# Antibody Fv substitutions against a RelE/ParE family toxin

The target is a type II toxin-antitoxin system RelE/ParE family toxin from Thalassospira.

Target sequence: MVIWSDHALSQLGQIHRYISETAPHYARHVSDTIADKSETLADFSARGRIVPEIGNPQIREIAVFSWRLIYQTDSGQTVIIAILHQRQSFTLPPTDND

Starting Fv, numbered sequentially along each chain: VH: EVQLVQSGPELKKPGASVKVSCKASGYSIELRAMNWVRQAPGQGLEWMGWIDTLSGKATYADDFKGRFVFSLDTSVSTAYLQISSLKAEDTAVYYCERPPPRGNWGQGTLVTVSS VL: DIQVTQSPSSLSASVGDRVTITCITSTDNGGKVNWYQQKPGKVPKLLISGVSSLEPGVPSRFSGSGSGTDFTLTISSLQPEDVATYYCLQSVGDISTFGQGTKVEIK

A model of the two together, with the target as the first chain:
Amino acid sequence: MVIWSDHALSQLGQIHRYISETAPHYARHVSDTIADKSETLADFSARGRIVPEIGNPQIREIAVFSWRLIYQTDSGQTVIIAILHQRQSFTLPPTDND
Amino acid sequence: EVQLVQSGPELKKPGASVKVSCKASGYSIELRAMNWVRQAPGQGLEWMGWIDTLSGKATYADDFKGRFVFSLDTSVSTAYLQISSLKAEDTAVYYCERPPPRGNWGQGTLVTVSS
Amino acid sequence: DIQVTQSPSSLSASVGDRVTITCITSTDNGGKVNWYQQKPGKVPKLLISGVSSLEPGVPSRFSGSGSGTDFTLTISSLQPEDVATYYCLQSVGDISTFGQGTKVEIK
Repeated sequence: MVIWSDHALSQLGQIHRYISETAPHYARHVSDTIADKSETLADFSARGRIVPEIGNPQIREIAVFSWRLIYQTDSGQTVIIAILHQRQSFTLPPTDND
Repeated sequence: EVQLVQSGPELKKPGASVKVSCKASGYSIELRAMNWVRQAPGQGLEWMGWIDTLSGKATYADDFKGRFVFSLDTSVSTAYLQISSLKAEDTAVYYCERPPPRGNWGQGTLVTVSS
Repeated sequence: DIQVTQSPSSLSASVGDRVTITCITSTDNGGKVNWYQQKPGKVPKLLISGVSSLEPGVPSRFSGSGSGTDFTLTISSLQPEDVATYYCLQSVGDISTFGQGTKVEIK
């Protein structure tokens, strides 16, 4: 099972809201597709490239439309940690306990 | 494994209300849209509408505007269909469905409305 | 809401026959057609999304095609387990409409 951090889920909501201002049906299509692609990472977590800003083999990304879906793998668990537009630089998100 | 598990069958009198639940497991329910589909006995499928689980906004097909309300409680990973002022013609199996890509169906909930 | 007409309403065919079911819509939807199978006494199951994309685990004898307002589900070689009612779902914007269904039987 793939787990979504609160930060990544908030970013998905922001992407959905942004697109919805002009194209609500397309917004849902984008967010459903991002969620669907994330589900495949449970079995294929090494398919994404290493995030170049970080260089850590456990922090990888796949592209979905114009978005970077950033995930961390650790001991058989995959966690979606961020979603960014392809032109944005990744920085580590705040922890949920801070 | 993704599953949609619906509440059990309901027997109601005309004029009553019913609330059908659809509990999602194997994913976070807010991540994917949810459709509601009706099938009256011996009849075909009717698309009732959908709820956008990120915004909470529901959209209804014309025949289902009014007495039918979709809602969501993400804290318990559950979508709801509420039907008010029940009529005999509301007797049907009601399905929740996670639409494509890679969609899933609930097992259905029989609602029987009889005097 | 859009109007969706499915034909035929029912058909009987022999095992191994090629079966074709059509779904005609009142409005060009840009290729937003799904196909569902419902076996007797069972919940519906998605077969094909996006006109032609076969769902995982669906046998390759099923295929979808079409464009504009005219869409087709084909079963290349009918099998006994394919006895079911088949539905197309047409979507325009946020609204979807099922066809009335096609009951497929073995003769």

All structures and binding outcomes described here come from computation rather than experiment.

## Heavy-chain G26->Y/R32->K/S55->V

Relative to the starting design, the initial reference, heavy-chain G26->Y/R32->K/S55->V is predicted to be detrimental to binding. In CDR-H1, K32 pairs with target D36, whereas R32 reached target D32, A35 and E39. Y26 still only grazes target M1. V55 settles against target H16, but heavy-chain A33 and T53 lose their hydrogen bonds, which may outweigh that gain.

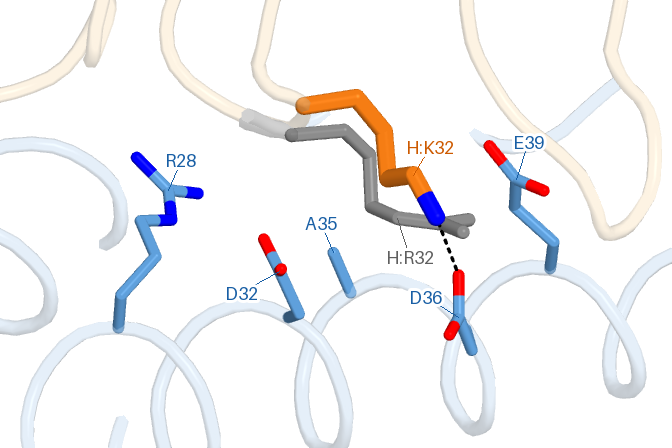
Heavy-chain R32->K near target D32, D36 and E39, with the old side chain gray, the new one orange and target residues blue. Only one of the repeated predictions is pictured each time, with dashes for its possible hydrogen bonds; a bond that most other predictions lack is treated as absent in the text.

## Heavy-chain L31->M

The predicted outcome for heavy-chain L31->M is a large loss against the reference. Methionine keeps leucine's contacts with target W4 and R28 and adds L12 and A35, while heavy-chain D52 packs less against target R28. The added contacts do not explain the loss; branched leucine may simply fit better.

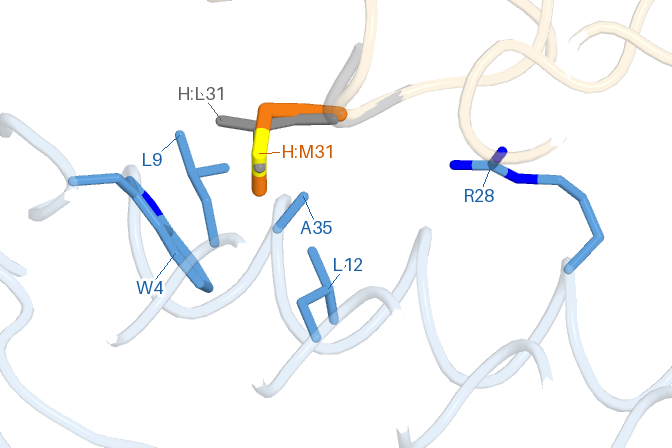
Heavy-chain L31->M with target W4, L12, R28 and A35.

## Heavy-chain A33->P/S55->N and light-chain S52->T

This variant's predicted affinity is far lower than that of the reference, and no reliable complex emerges. Proline lacks the amide hydrogen with which A33 may bond to target D32, a plausible but unisolated cause. Both replaced serines had little or no target contact.

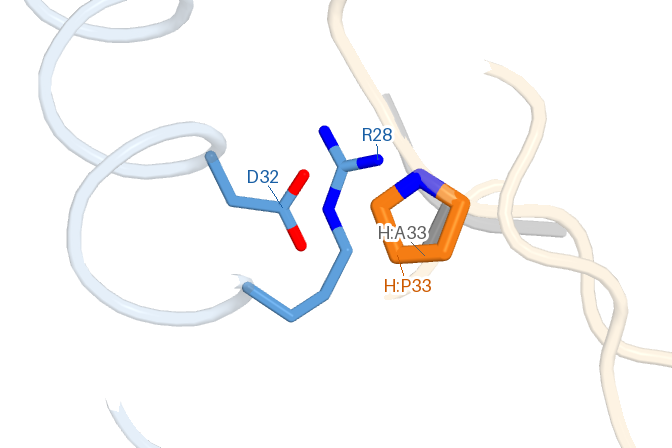
Heavy-chain A33->P overlaid on the earlier pose, with target R28 and D32.

## Heavy-chain L54->F/T59->D and light-chain D94->Y

This design is expected to bind more strongly than the reference. In CDR-H2, F54 keeps leucine's contacts with target L12 and H16, trading R28 for L9, G13 and S31. D59 adds a hydrogen bond to target H25.

In CDR-L3, where aspartate only brushed the target, Y94 lies against target R28, H29 and D32, hydrogen-bonding to the D32 side chain and the R28 and H29 backbone. The larger rings probably fill more of this helical surface, although individual contributions are not separated. This design becomes the reference.

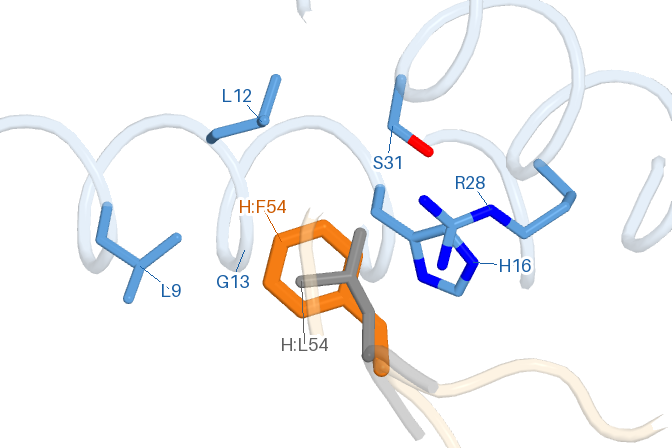
Heavy-chain L54->F with target L9, L12, G13, H16 and S31.

## Heavy-chain E30->A/F54->I and light-chain Y94->D

Introduced together, these substitutions are a major predicted setback. A30 loses glutamate's contacts with target L9 and R28, and I54 reaches only target L12 and H16. Light-chain D94 exchanges the tyrosine's network for a salt bridge to target R28, which seems insufficient compensation.

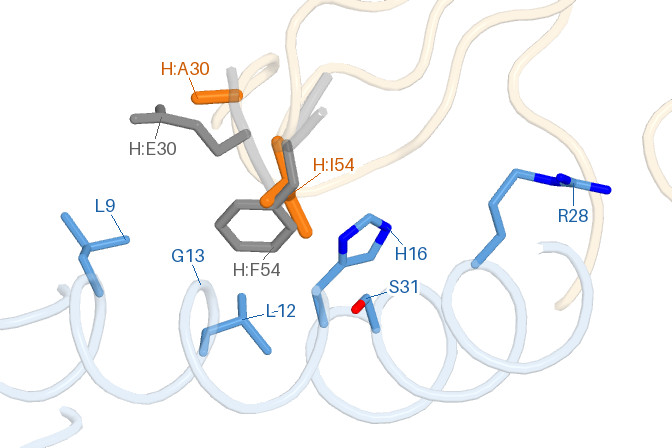
Heavy-chain F54->I/E30->A with target L9, L12, H16 and R28.

## Heavy-chain S55->E/R98->K and light-chain Y94->R

Under these substitutions, computed affinity moves sharply downward, and the binding mode is unresolved. K98 alters a CDR-H3 salt-bridge partner of target E39, and E55 adds charge near target H16. Light-chain R94 puts a positive charge beside target R28, possibly causing repulsion.

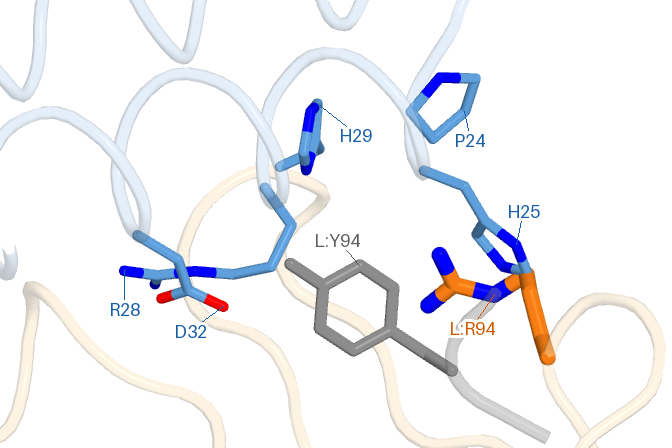
Light-chain Y94->R overlaid on the earlier pose, with target R28, H29 and D32.

## Heavy-chain S28->F/A33->Y/W50->Y

This combination is likely very detrimental relative to the reference. F28 shifts from target L9 to M1, I3 and W4. Y33 loses alanine's backbone bond to target D32, and Y50 loses tryptophan's packing against target H25 and R28. Salt bridges from heavy-chain R32 to target E39 and heavy-chain R102 to target D36 also disappear, suggesting a displaced interface.

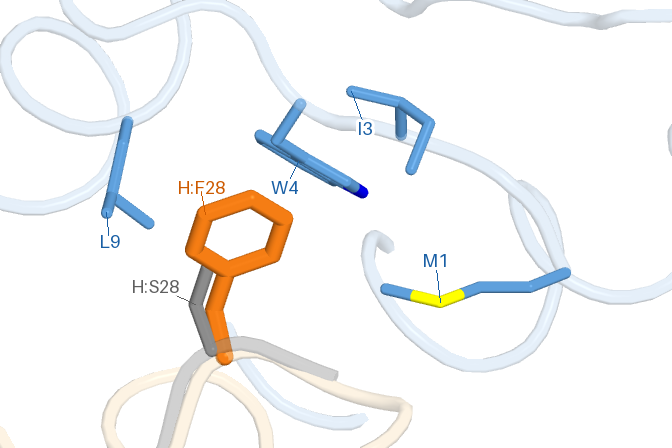
Heavy-chain S28->F with target M1, I3, W4 and L9.

## Heavy-chain R32->Y/D52->W/R102->I

The modelled outcome for these substitutions is a heavy loss, with no dependable placement of the Fv. Each removes a charge that complemented the target: R32 paired with target E39, D52 with target R28, and R102 with target D36 and E39. Any of these removals could contribute.

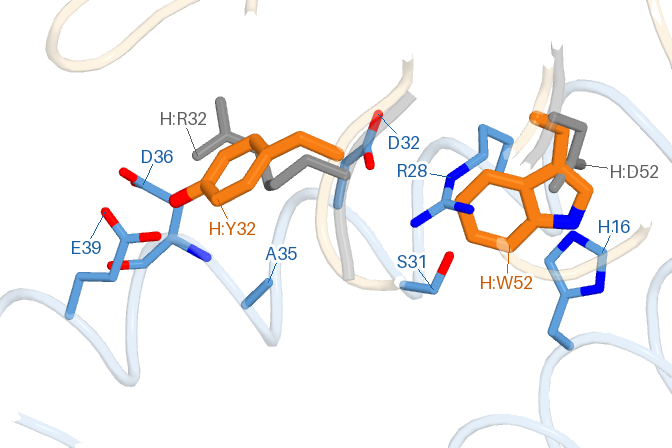
Heavy-chain D52->W/R32->Y overlaid on the earlier pose, with target H16, R28 and E39.

## Heavy-chain D52->K/F54->I/D59->S

The variant's affinity is predicted to be much lower than that of the reference, and its position is uncertain. K52 reverses the charge facing target R28, probably unfavorably. I54 removes the ring beside target L12 and H16, and S59 replaces the hydrogen-bond partner of target H25.

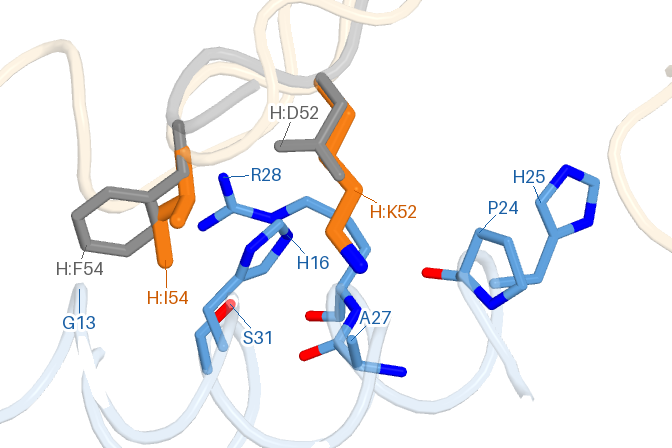
Heavy-chain F54->I/D52->K overlaid on the earlier pose, with target G13, H16 and R28.

## Heavy-chain D52->Q

The D52->Q variant is expected to bind far more weakly than the reference and yields no credible complex. Aspartate hydrogen-bonds to target H16 and forms a salt bridge with target R28. Glutamine is polar but longer and neutral, so this isolated change suggests that polarity alone is not enough.

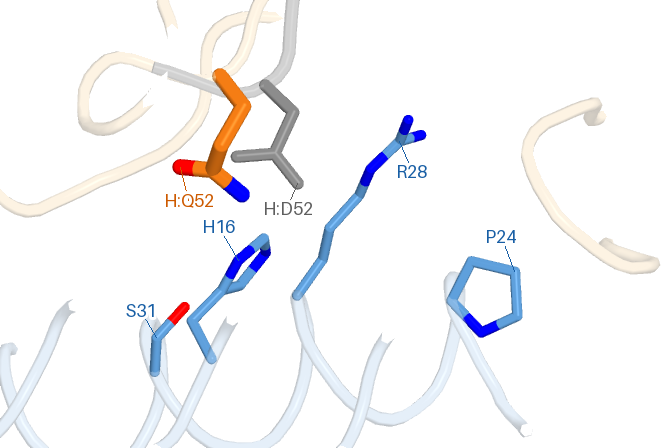
Heavy-chain D52->Q with target H16 and R28.

## Heavy-chain E30->V

Introduced into the reference, E30->V is a predicted improvement. Valine preserves the backbone hydrogen bond to target R28, while heavy-chain positions 30 and 54 both lose contact with target L9. The contacts do not account for the gain. V30 is carried into the new reference.

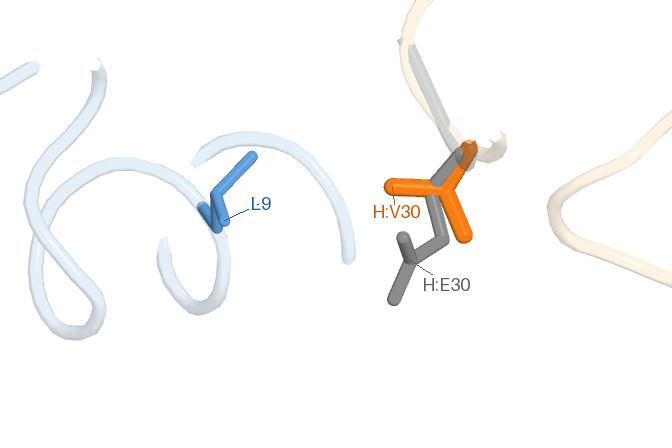
Heavy-chain E30->V with target L9.

## Heavy-chain T53->D/F54->Y and light-chain Y94->F

Under this combination, predicted affinity drops steeply. D53 turns a hydrogen bond to target R28 into a salt bridge, and Y54 keeps the phenylalanine's contacts. However, light-chain F94, lacking the hydroxyl, loses the tyrosine's hydrogen bonds and shifts to target P24 and H25. Heavy-chain V30 and L31 also lose their backbone bonds to target R28. These losses may dominate.

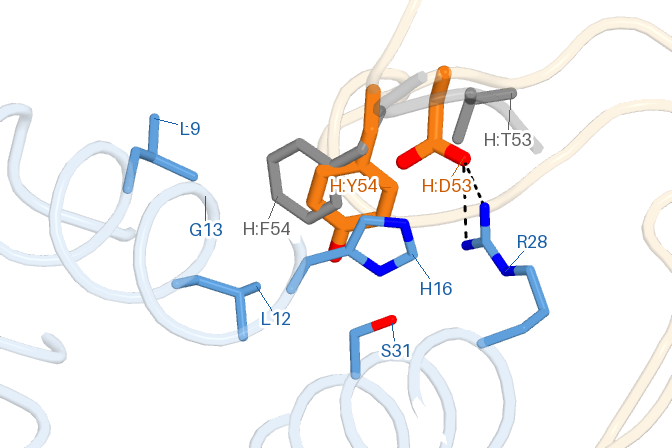
Heavy-chain F54->Y/T53->D with target L12, H16, R28 and S31.

## Heavy-chain G26->S/S28->N and light-chain V33->A

Relative to the reference, this set is predicted to be beneficial for binding. N28 rests against target L9 as serine did, S26 gives up a marginal contact with target M1, and light-chain position 33 remains without stable target contact. No new interaction explains the result. All three substitutions enter the reference.

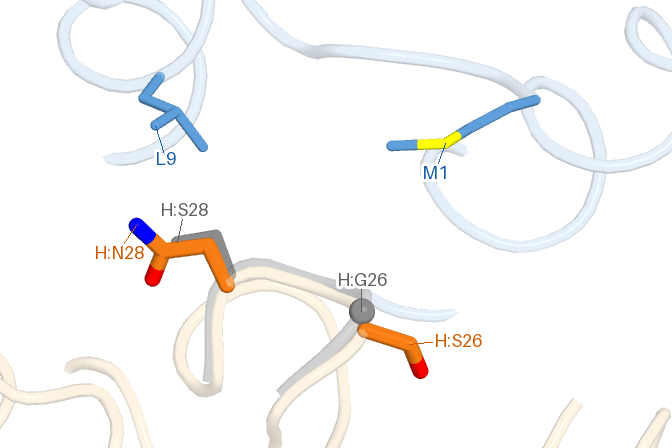
Heavy-chain S28->N/G26->S with target M1 and L9.

## Heavy-chain N28->L/R32->E and light-chain I95->F

The computed outcome for this design is a large loss, without a trustworthy bound arrangement. In the reference, heavy-chain R32 forms a salt bridge with target D32, so glutamate could be repelled there. L28 changes the contact with target L9, and light-chain F95 enlarges a noncontacting residue; their effects are not separable.

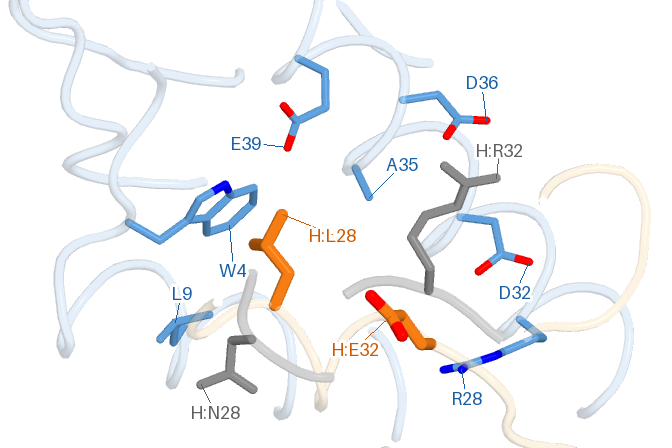
Heavy-chain R32->E/N28->L with target L9, D32, D36 and E39.

## Heavy-chain F54->N

The F54->N variant's predicted affinity is far below that of the reference, and no convincing complex forms in the model. Small, polar asparagine presumably cannot replace the ring's packing across target L12, G13, H16 and S31.

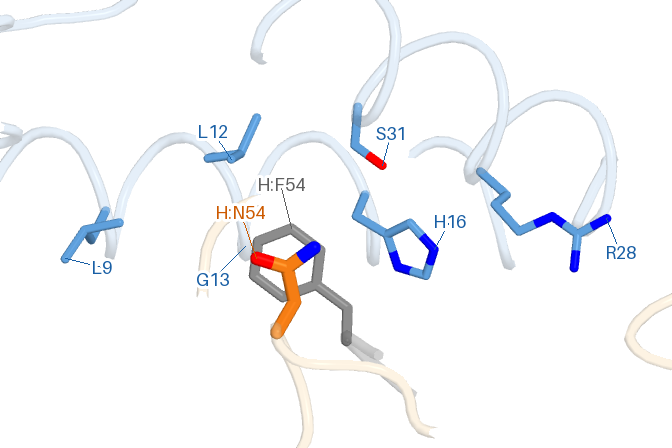
Heavy-chain F54->N with target L12, G13, H16 and S31.

## Heavy-chain N28->F/V30->L/L31->F

This variant is predicted to show much weaker binding than the reference; its placement cannot be established. All three CDR-H1 side chains grow, possibly crowding a loop in which N28 meets target L9, L31 meets target W4, L9 and A35, and the V30 and L31 backbone bonds to target R28.

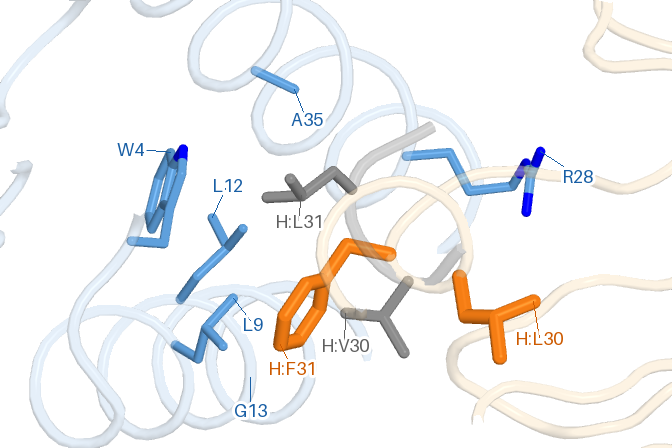
Heavy-chain L31->F/V30->L with target W4, L9, R28 and A35.

## Light-chain Y94->D

Introduced alone, Y94->D is a severe predicted setback. Aspartate contacts only target H25, abandoning target R28, H29 and D32, while heavy-chain W50 and D59 lose their own contacts with that histidine. This reversion supports a substantial role for the tyrosine's reach and hydrogen bonding.

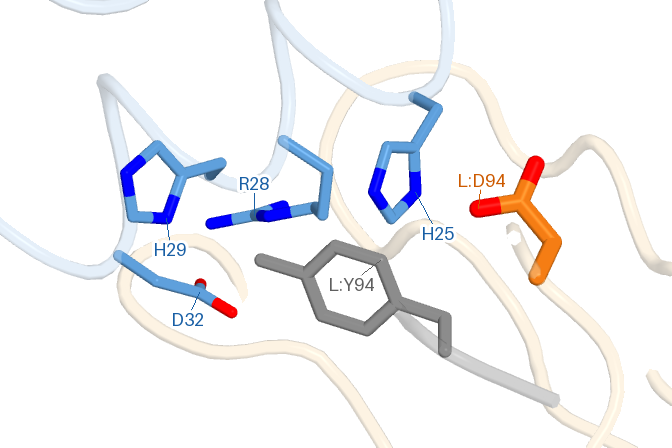
Light-chain Y94->D with target H25, R28, H29 and D32.

## Heavy-chain D52->Y

Under D52->Y, modelled affinity falls sharply, leaving no well-defined complex. Tyrosine removes the charge paired with target R28 and adds bulk beside target H16. Together with the glutamine, lysine and tryptophan designs, this suggests a need for a short acidic side chain.

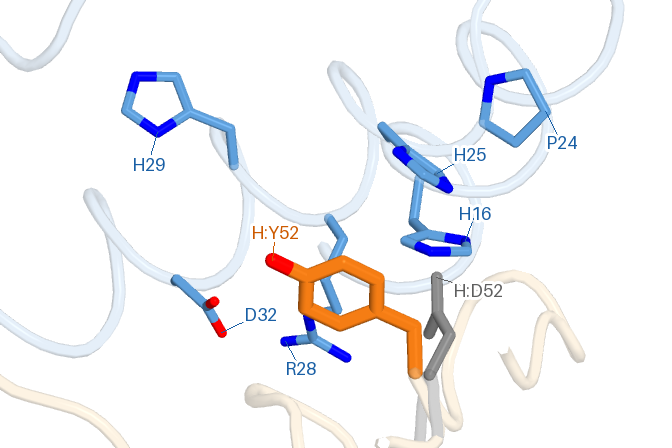
Heavy-chain D52->Y overlaid on the earlier pose, with target H16 and R28.

## Final design and target preferences

The best design carries heavy-chain G26->S/S28->N/E30->V/L54->F/T59->D and light-chain V33->A/D94->Y. It is predicted to bind far better than the starting Fv, with a confidently modelled interface.

Final sequence: VH: EVQLVQSGPELKKPGASVKVSCKASSYNIVLRAMNWVRQAPGQGLEWMGWIDTFSGKADYADDFKGRFVFSLDTSVSTAYLQISSLKAEDTAVYYCERPPPRGNWGQGTLVTVSS VL: DIQVTQSPSSLSASVGDRVTITCITSTDNGGKANWYQQKPGKVPKLLISGVSSLEPGVPSRFSGSGSGTDFTLTISSLQPEDVATYYCLQSVGYISTFGQGTKVEIK

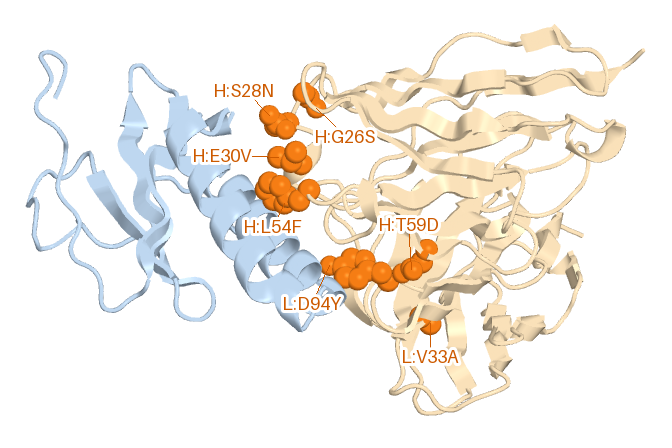
The final complex, with the target pale blue, the binder pale orange and side chains that differ from the start as orange spheres.

The predictions favor an interface organized around target R28, held by heavy-chain D52, T53, W50 and the CDR-H1 backbone. Single substitutions most clearly support aspartate at heavy-chain 52, phenylalanine at heavy-chain 54 against target L12 and H16, and tyrosine at light-chain 94 along target R28, H29 and D32. They also favor leucine over methionine at heavy-chain 31 and valine over glutamate at heavy-chain 30.

Evidence from combined substitutions is less direct. It favors keeping heavy-chain R32, R98 and R102 opposite the target's acidic D32, D36 and E39, a small residue at heavy-chain 33, and heavy-chain D59 beside target H25. The predictions argue against neutralizing or reversing the paired charges, removing the ring at heavy-chain 54 or light-chain 94, and crowding CDR-H1 with aromatic side chains.